# Mutations in a minibinder against a winged helix-turn-helix protein

The target is a winged helix-turn-helix domain-containing protein from Baekduia.

Target sequence: MKDLLNSHRRDTRMGEHEDVWSGPGSMLDPDFLSALGHPARLQALVLFEQRPASARELAALVDLSPSATLYHVRKLRDAGLIEQVDSRQRRAFVERVWRTSTTGWADVERMLTDVAARTP

Starting binder: MRRRRFRRFPTLKILSAILKLLEKIARNHPVPDEELEQIIDILELIVDILKEERARRAEEGPEYTEAVEEEIKKAKRLMDEAKDILRRRRRRRR

Modelled complex:
């Protein structure tokens, strides 16, 4: 069957261009909205903006288990909204210290401003 | 107060920044229904947190309380806008 049946009817795979930005700090990144979709993560951003803090300090504030808290911290880190800035030696483990990511937030805000300027 | 970066009030600072980003997303891009629903859900969370903050900081004075109220109103207006978009899309689908 070598008949290509060339109906050049291009059923174009349109929508390949829907993904103009998909890098870090892209406002089109679906992980950004997903990261913001939980009250504990919004409260985590409040804490980490106020001061550098550990997941243990967050867990106490939002009354969550350590594992649930680590999941939320990881979601925020993977979305680029927080970053590790230090670590503390505790008796049995090393405790990571987090804050809001100034670079990540600035990149998102700049991207949104550039898009708005192109709209006219 | 040039220290209006909300250093003293991180709840208002961060939630206001998030609200501004959500507004830009909703207005500047074609947004799928699923993402509009996510934005509405986030806005509901923002409103809940701001209402708790208002109650918790009632003694801070009217300046802060009025700023929090303004952000609640902004969040509700954006939420209404997103819901209206979804309603219009539903009418078109028949």
């Amino acid at each position: 069957m070598k008949d290509l049946l060339n109906s050049h009817r291009r059923d174009t795979r349109m929508g390949e261009h829907e993904d103009v930005w998909s890098g870090p700090g892209s406002m089109l990144d679906p992980d950004f909205l997903s990261a913001l979709g939980h009250p504990a993560r919004l409260q985590a951003l409040v804490l980490f903006e106020q001061r550098p803090a550990s997941a243990r300090e967050l867990a106490a504030l939002v009354d969550l288990s350590p594992s649930a808290t680590l999941y939320h911290v990881r979601k925020l880190r993977d979305a680029g909204l927080i970053e590790q800035v230090d670590s503390r030696q505790r008796r049995a483990f090393v405790e990571r210290v987090w804050r809001t990511s100034t670079t990540g937030w600035a990149d998102v805000e700049r991207m949104l401003t550039d898009v708005a300027a192109r709209t006219p | 107060m040039r220290r209006r970066r909300f250093r003293r009030f991180p709840t208002l600072k961060i939630l206001s920044a998030i609200l501004k980003l959500l507004e830009k997303i909703a207005r500047n891009h074609p947004v799928p229904d699923e993402e509009l629903e996510q934005i509405i859900d986030i806005l509901e969370l923002i409103v809940d947190i701001l209402k708790e903050e208002r109650a918790r900081r009632a003694e801070e004075g009217p300046e802060y309380t009025e700023a929090v109220e303004e952000e609640i109103k902004k969040a509700k207006r954006l939420m209404d806008e997103a819901k209206d978009i979804l309603r219009r899309r539903r009418r078109r689908r028949r």

The structures are computed, and every effect on binding comes from a calculation rather than an experiment.

1. Q: The starting binder is the first template, the design to beat. Its Thr11 touches target Val46, and its Ile42 touches target Leu33 and Leu36. What do Thr11 to Val and Ile42 to Gln do together?

A: The variant ranks far lower. Val11 only grazes the target, Gln42 meets target Leu36 and Gly37, and binder Ile39 loses target Leu33. A polar amide may suit this leucine patch poorly, though neither mutation is tested alone.

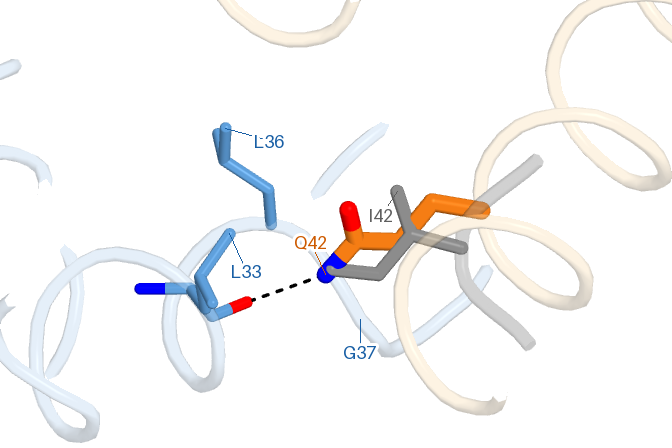
Ile42 to Gln near target Leu33, Leu36 and Gly37, with the old side chain gray, the new one orange and target residues blue. These views use one predicted model apiece and draw its polar contacts as dashes; only those that persist from model to model count as bonds in the text.

2. Q: Binder Pro10 rests against target Val46 and Gln50. How does Pro10 to Leu fare?

A: It is predicted to be neutral, so the template stays. Leu10 meets target Glu49 and Gln50. Binder Thr11 gains a hydrogen bond to Gln50 while binder Lys13 loses its salt bridge to Glu49, changes that may offset each other.

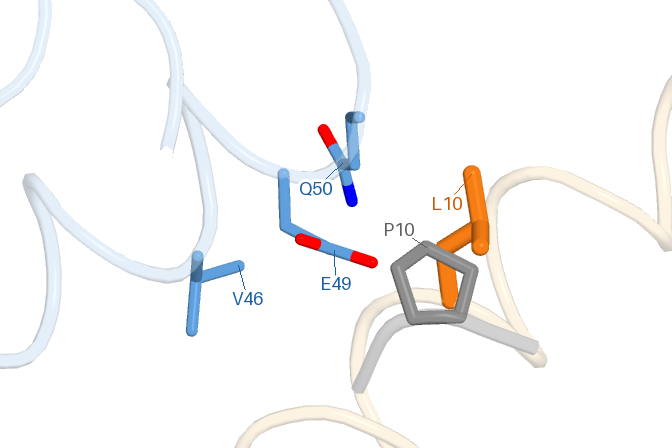
Pro10 to Leu beside target Val46, Glu49 and Gln50.

3. Q: Binder Ile18 contacts target Leu36 and Trp105. What follows from Ile18 to Trp?

A: By the model, this variant is much less likely to bind. It cannot be placed reliably on the target, so its contacts are unknown. The indole ring is probably too large for the space.

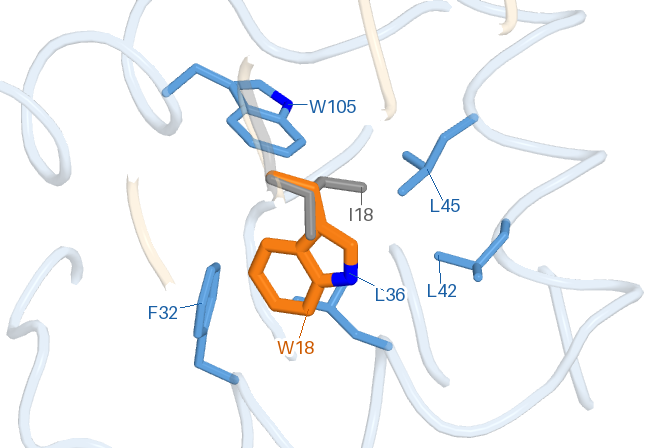
Ile18 to Trp, overlaid on the template's pose, among target Phe32, Leu36, Leu42, Leu45 and Trp105.

4. Q: Binder Lys13 forms a salt bridge with target Glu49. What is the effect of Lys13 to Glu?

A: The ranking hardly moves, and the template is unchanged. Glu13 makes no consistent contact with the target. The bridge apparently adds little, as is common for charge pairs exposed to water.

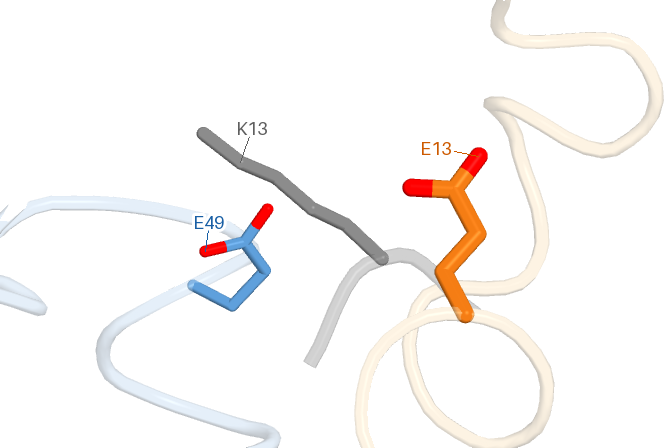
Lys13 to Glu near target Glu49.

5. Q: Binder Lys13 pairs with target Glu49, and binder Ile49 touches target Leu42. What about Lys13 to Arg with Ile49 to Arg?

A: The pair is predicted to be neutral and is not kept. Arg13 retains the bridge and hydrogen-bonds to the Glu49 backbone. Arg49 trades Leu42 for hydrogen bonds to target Gln43 and the backbone of target Pro39. These bonds may merely replace ones to water.

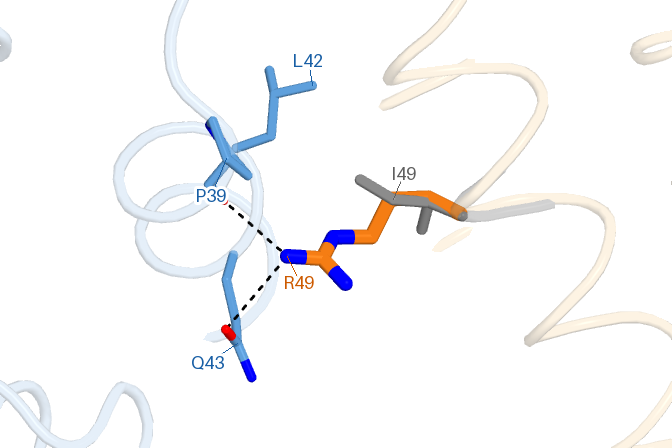
Ile49 to Arg, with the old binder overlaid on the new pose, near target Pro39, Leu42 and Gln43.

6. Q: Binder Gln38 brushes target Leu33 and Ser34, while binder Lys13 bridges to target Glu49. How do Lys13 to Gln and Gln38 to Arg compare with the template?

A: They rank about level with it, and it stays. Gln13 only skims Glu49, and Arg38 lightly touches target Pro30 and Ser34. Both positions seem to tolerate long polar side chains.

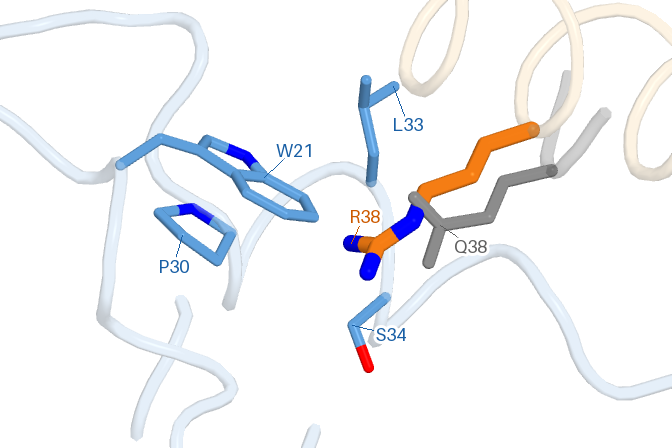
Gln38 to Arg near target Trp21, Pro30, Leu33 and Ser34.

7. Q: Binder Gln38 has only slight contact with target Leu33 and Ser34. What does Gln38 to Tyr do?

A: It is predicted to be deleterious. Tyr38 lies against target Leu33, Ser34 and Gly37 and hydrogen-bonds to the Ser34 backbone, yet binder Leu21 loses target Val108. The ring may gain local contact at the expense of fit elsewhere.

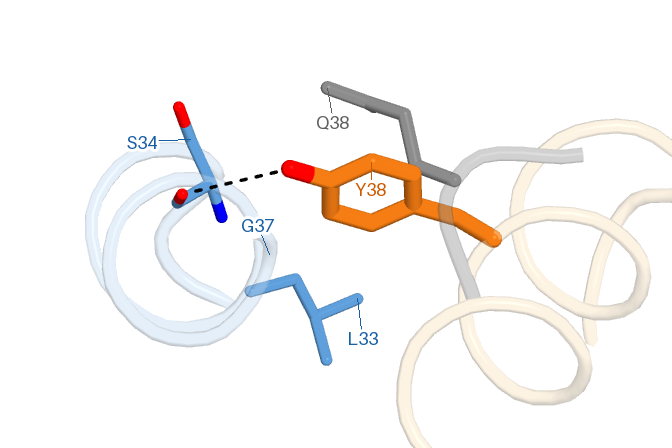
Gln38 to Tyr beside target Leu33, Ser34 and Gly37.

8. Q: Binder Ile42 sits against target Leu33 and Leu36. Does Ile42 to Val change anything?

A: The variant is about as likely to bind, by the model, and the template remains. Val42 keeps Leu36 but not Leu33, and binder Thr11 and Ile14 lose target Val46 and Leu45, respectively. Staying nonpolar may matter more here than exact size.

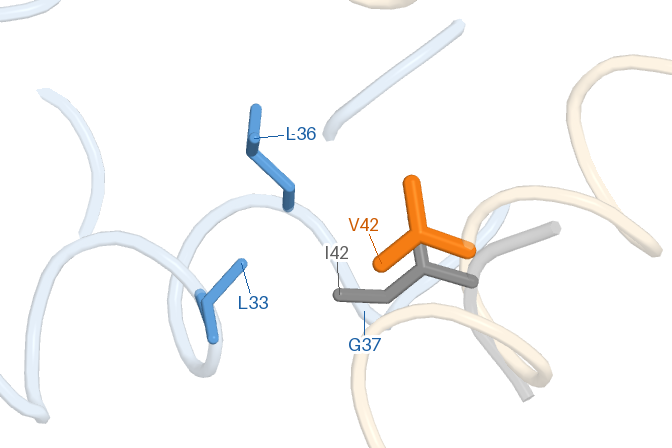
Ile42 to Val near target Leu33, Leu36 and Gly37.

9. Q: Binder Leu21 contacts target Trp105, Val108 and Leu112, and binder Ile46 grazes target Leu42. What comes of Leu21 to Asp with Ile46 to Tyr?

A: This variant ranks much lower. The binder settles differently, with Asp21 against target Ala116 and Tyr46 against Leu42. Burying a carboxylate in a hydrophobic patch is costly, which could explain the move, although Tyr46 may contribute.

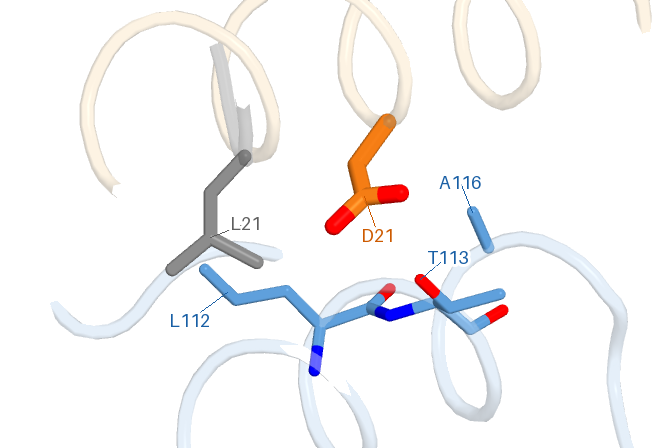
Leu21 to Asp, with the old binder overlaid on the new pose, near target Leu112, Thr113 and Ala116.

10. Q: Binder Thr11 touches target Val46, and binder Ile14 touches target Leu45 and Glu49. How do Thr11 to Ile and Ile14 to Lys fare?

A: Together they are predicted to be strongly deleterious. The binder moves, both new residues reach target Trp105, and Lys14 takes over the Glu49 bridge from binder Lys13. Binder Ile18 loses target Leu36. A charge at 14 plausibly disrupts nonpolar packing, but Ile11 could share the blame.

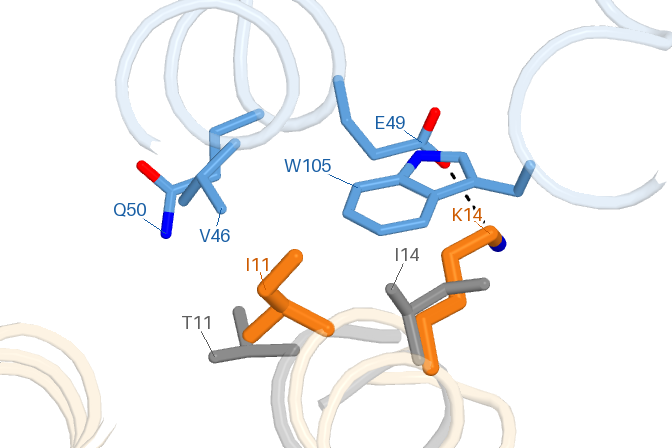
Ile14 to Lys and Thr11 to Ile, with the old binder overlaid on the new pose, near target Val46, Glu49, Gln50 and Trp105.

11. Q: Binder Gln38 lies at the fringe of target Leu33 and Ser34. What happens with Gln38 to Val?

A: It ranks lower. Val38 just reaches Leu33, which binder Ile42 no longer contacts. That loss is tolerated in variant 8, so the contacts do not explain the drop. Valine's weak preference for helices may play a part.

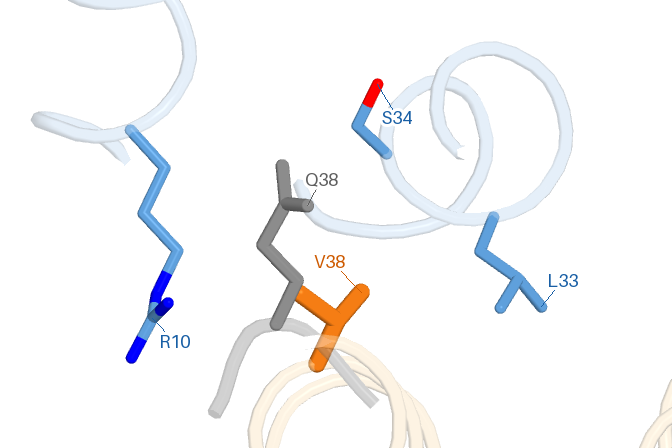
Gln38 to Val near target Arg10, Leu33 and Ser34.

12. Q: Binder Ile18 meets target Leu36 and Trp105, and binder Leu45 covers target Gly37, His38, Pro39 and Leu42. What do Ile18 to Phe and Leu45 to Pro do?

A: The model finds binding far less likely. In a displaced binder, Phe18 contacts target Phe32, Leu36 and Leu45, while Pro45 keeps only Pro39 and Leu42. Proline may distort its helix and the ring may crowd the interface; their effects cannot be separated.

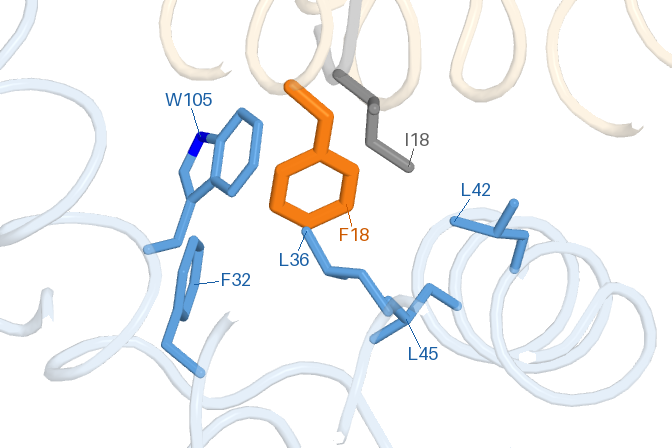
Ile18 to Phe among target Phe32, Leu36, Leu42, Leu45 and Trp105.

13. Q: Binder Leu21 nestles against target Trp105, Val108 and Leu112. What is the effect of Leu21 to Ile?

A: It is predicted to be beneficial, and this variant becomes the template. Ile21 keeps Trp105 and now meets target Phe32 and Glu109. With size and hydrophobicity unchanged, branching nearer the backbone probably fits this surface better.

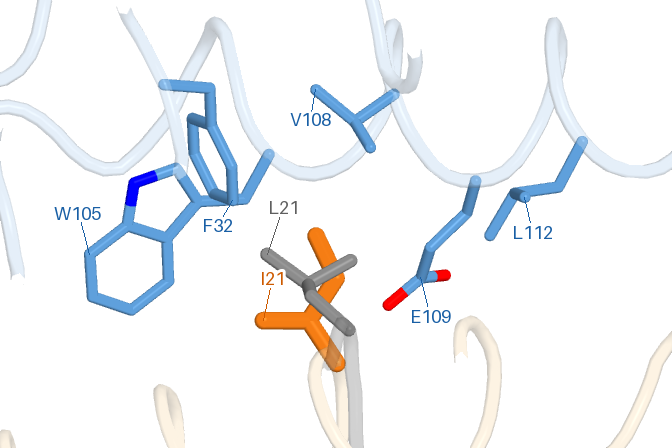
Leu21 to Ile among target Phe32, Trp105, Val108, Glu109 and Leu112.

14. Q: In this template, binder Ile25 lightly touches target Phe32 and Leu112, and binder Glu35 contacts target Leu33. What about Ile25 to Phe with Glu35 to Met?

A: The variant ranks lower and is dropped. Phe25 spreads over target Leu28, Phe32, Leu33 and Leu112, and Met35 keeps Leu33, but binder Ala17 loses target Trp105. The ring might wedge the helix away, though the contacts give no clear cause.

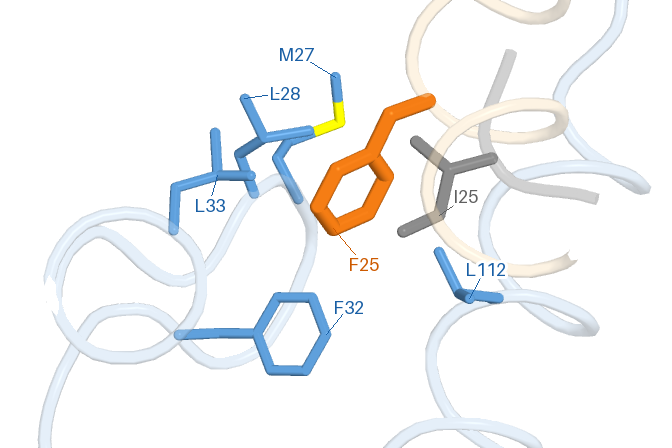
Ile25 to Phe near target Met27, Leu28, Phe32, Leu33 and Leu112.

15. Q: Binder Ile14 now touches target Leu45, Val46, Glu49 and Trp105, and binder Ala17 touches that same tryptophan. How do Ile14 to Met and Ala17 to Arg fare?

A: By the model, the variant is more likely to bind, and both mutations join Ile21 in the template. Met14 keeps the same partners, while Arg17 lies along Trp105 and forms a salt bridge with target Glu109. Binder Ile21 and Ile25 gain contact with target Leu112 and Phe32, respectively. The bridge, methionine's flexibility or both may be responsible.

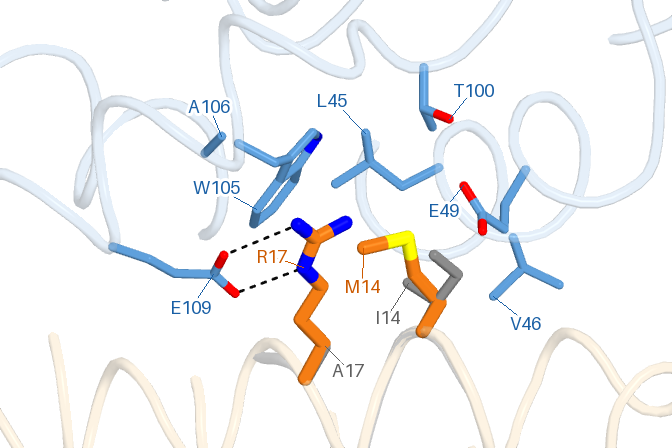
Ile14 to Met and Ala17 to Arg, with the old binder overlaid on the new pose, near target Leu45, Val46, Glu49, Trp105 and Glu109.

16. Q: Binder Ile18 still contacts target Leu36 and Trp105. What follows from Ile18 to Pro?

A: The mutation is predicted to be deleterious. Pro18 keeps only Trp105, and binder Ile25 loses target Phe32. Proline is shorter and cannot donate a backbone hydrogen bond, so it probably underfills the site and strains the helix.

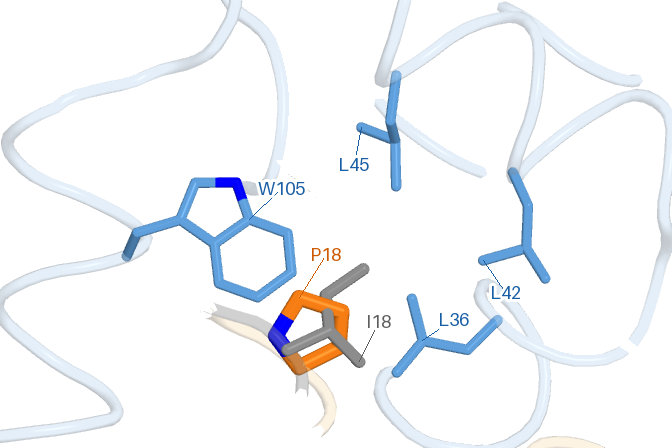
Ile18 to Pro among target Leu36, Leu42, Leu45 and Trp105.

17. Q: Binder Lys24 leans on target Leu112. What does Lys24 to Gln do?

A: It ranks about the same, leaving the template in place. The binder repositions, but Gln24 still touches Leu112. This contact probably relies on the side chain's carbon stem rather than its charge.

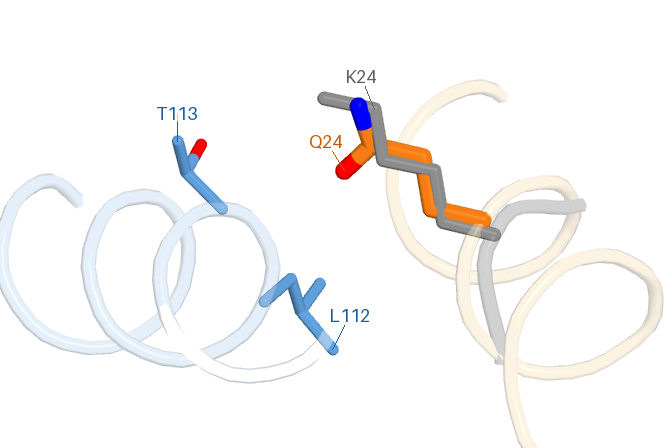
Lys24 to Gln near target Leu112 and Thr113.

The best design is variant 15, which carries Ile14 to Met, Ala17 to Arg and Leu21 to Ile. It ranks higher than the start, and its interface is predicted with confidence.

Final binder: MRRRRFRRFPTLKMLSRILKILEKIARNHPVPDEELEQIIDILELIVDILKEERARRAEEGPEYTEAVEEEIKKAKRLMDEAKDILRRRRRRRR

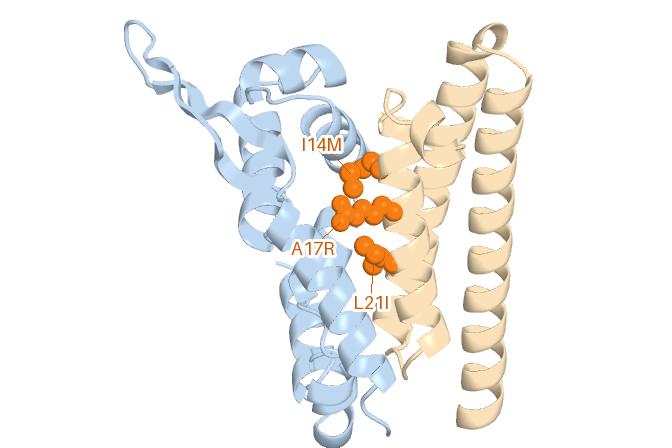
The final complex, with the target pale blue, the binder pale orange and the side chains that differ from the start as orange spheres.

The predictions favor medium-sized nonpolar side chains across the target's hydrophobic face. On the binder's second helix, that means Ile18 against target Leu36 and Trp105, and Ile21 among target Phe32, Trp105, Val108 and Leu112. Met14, over target Leu45 and Val46, and Arg17, reaching target Glu109, are favored as a pair. On the third helix, binder position 42 accepts Ile or Val against target Leu36, and binder Leu45 covers target Gly37 to Pro39 and Leu42.

Binder positions 13 and 24 tolerate polar substitutions, and 38 does best with Gln or Arg. The predictions disfavor Trp or Pro at 18 and Tyr or Val at 38. On evidence from paired mutations only, they also discourage charges at 14 and 21, Gln at 42, Phe at 18 or 25, and Pro at 45. Extra contacts alone do not reliably improve predicted binding.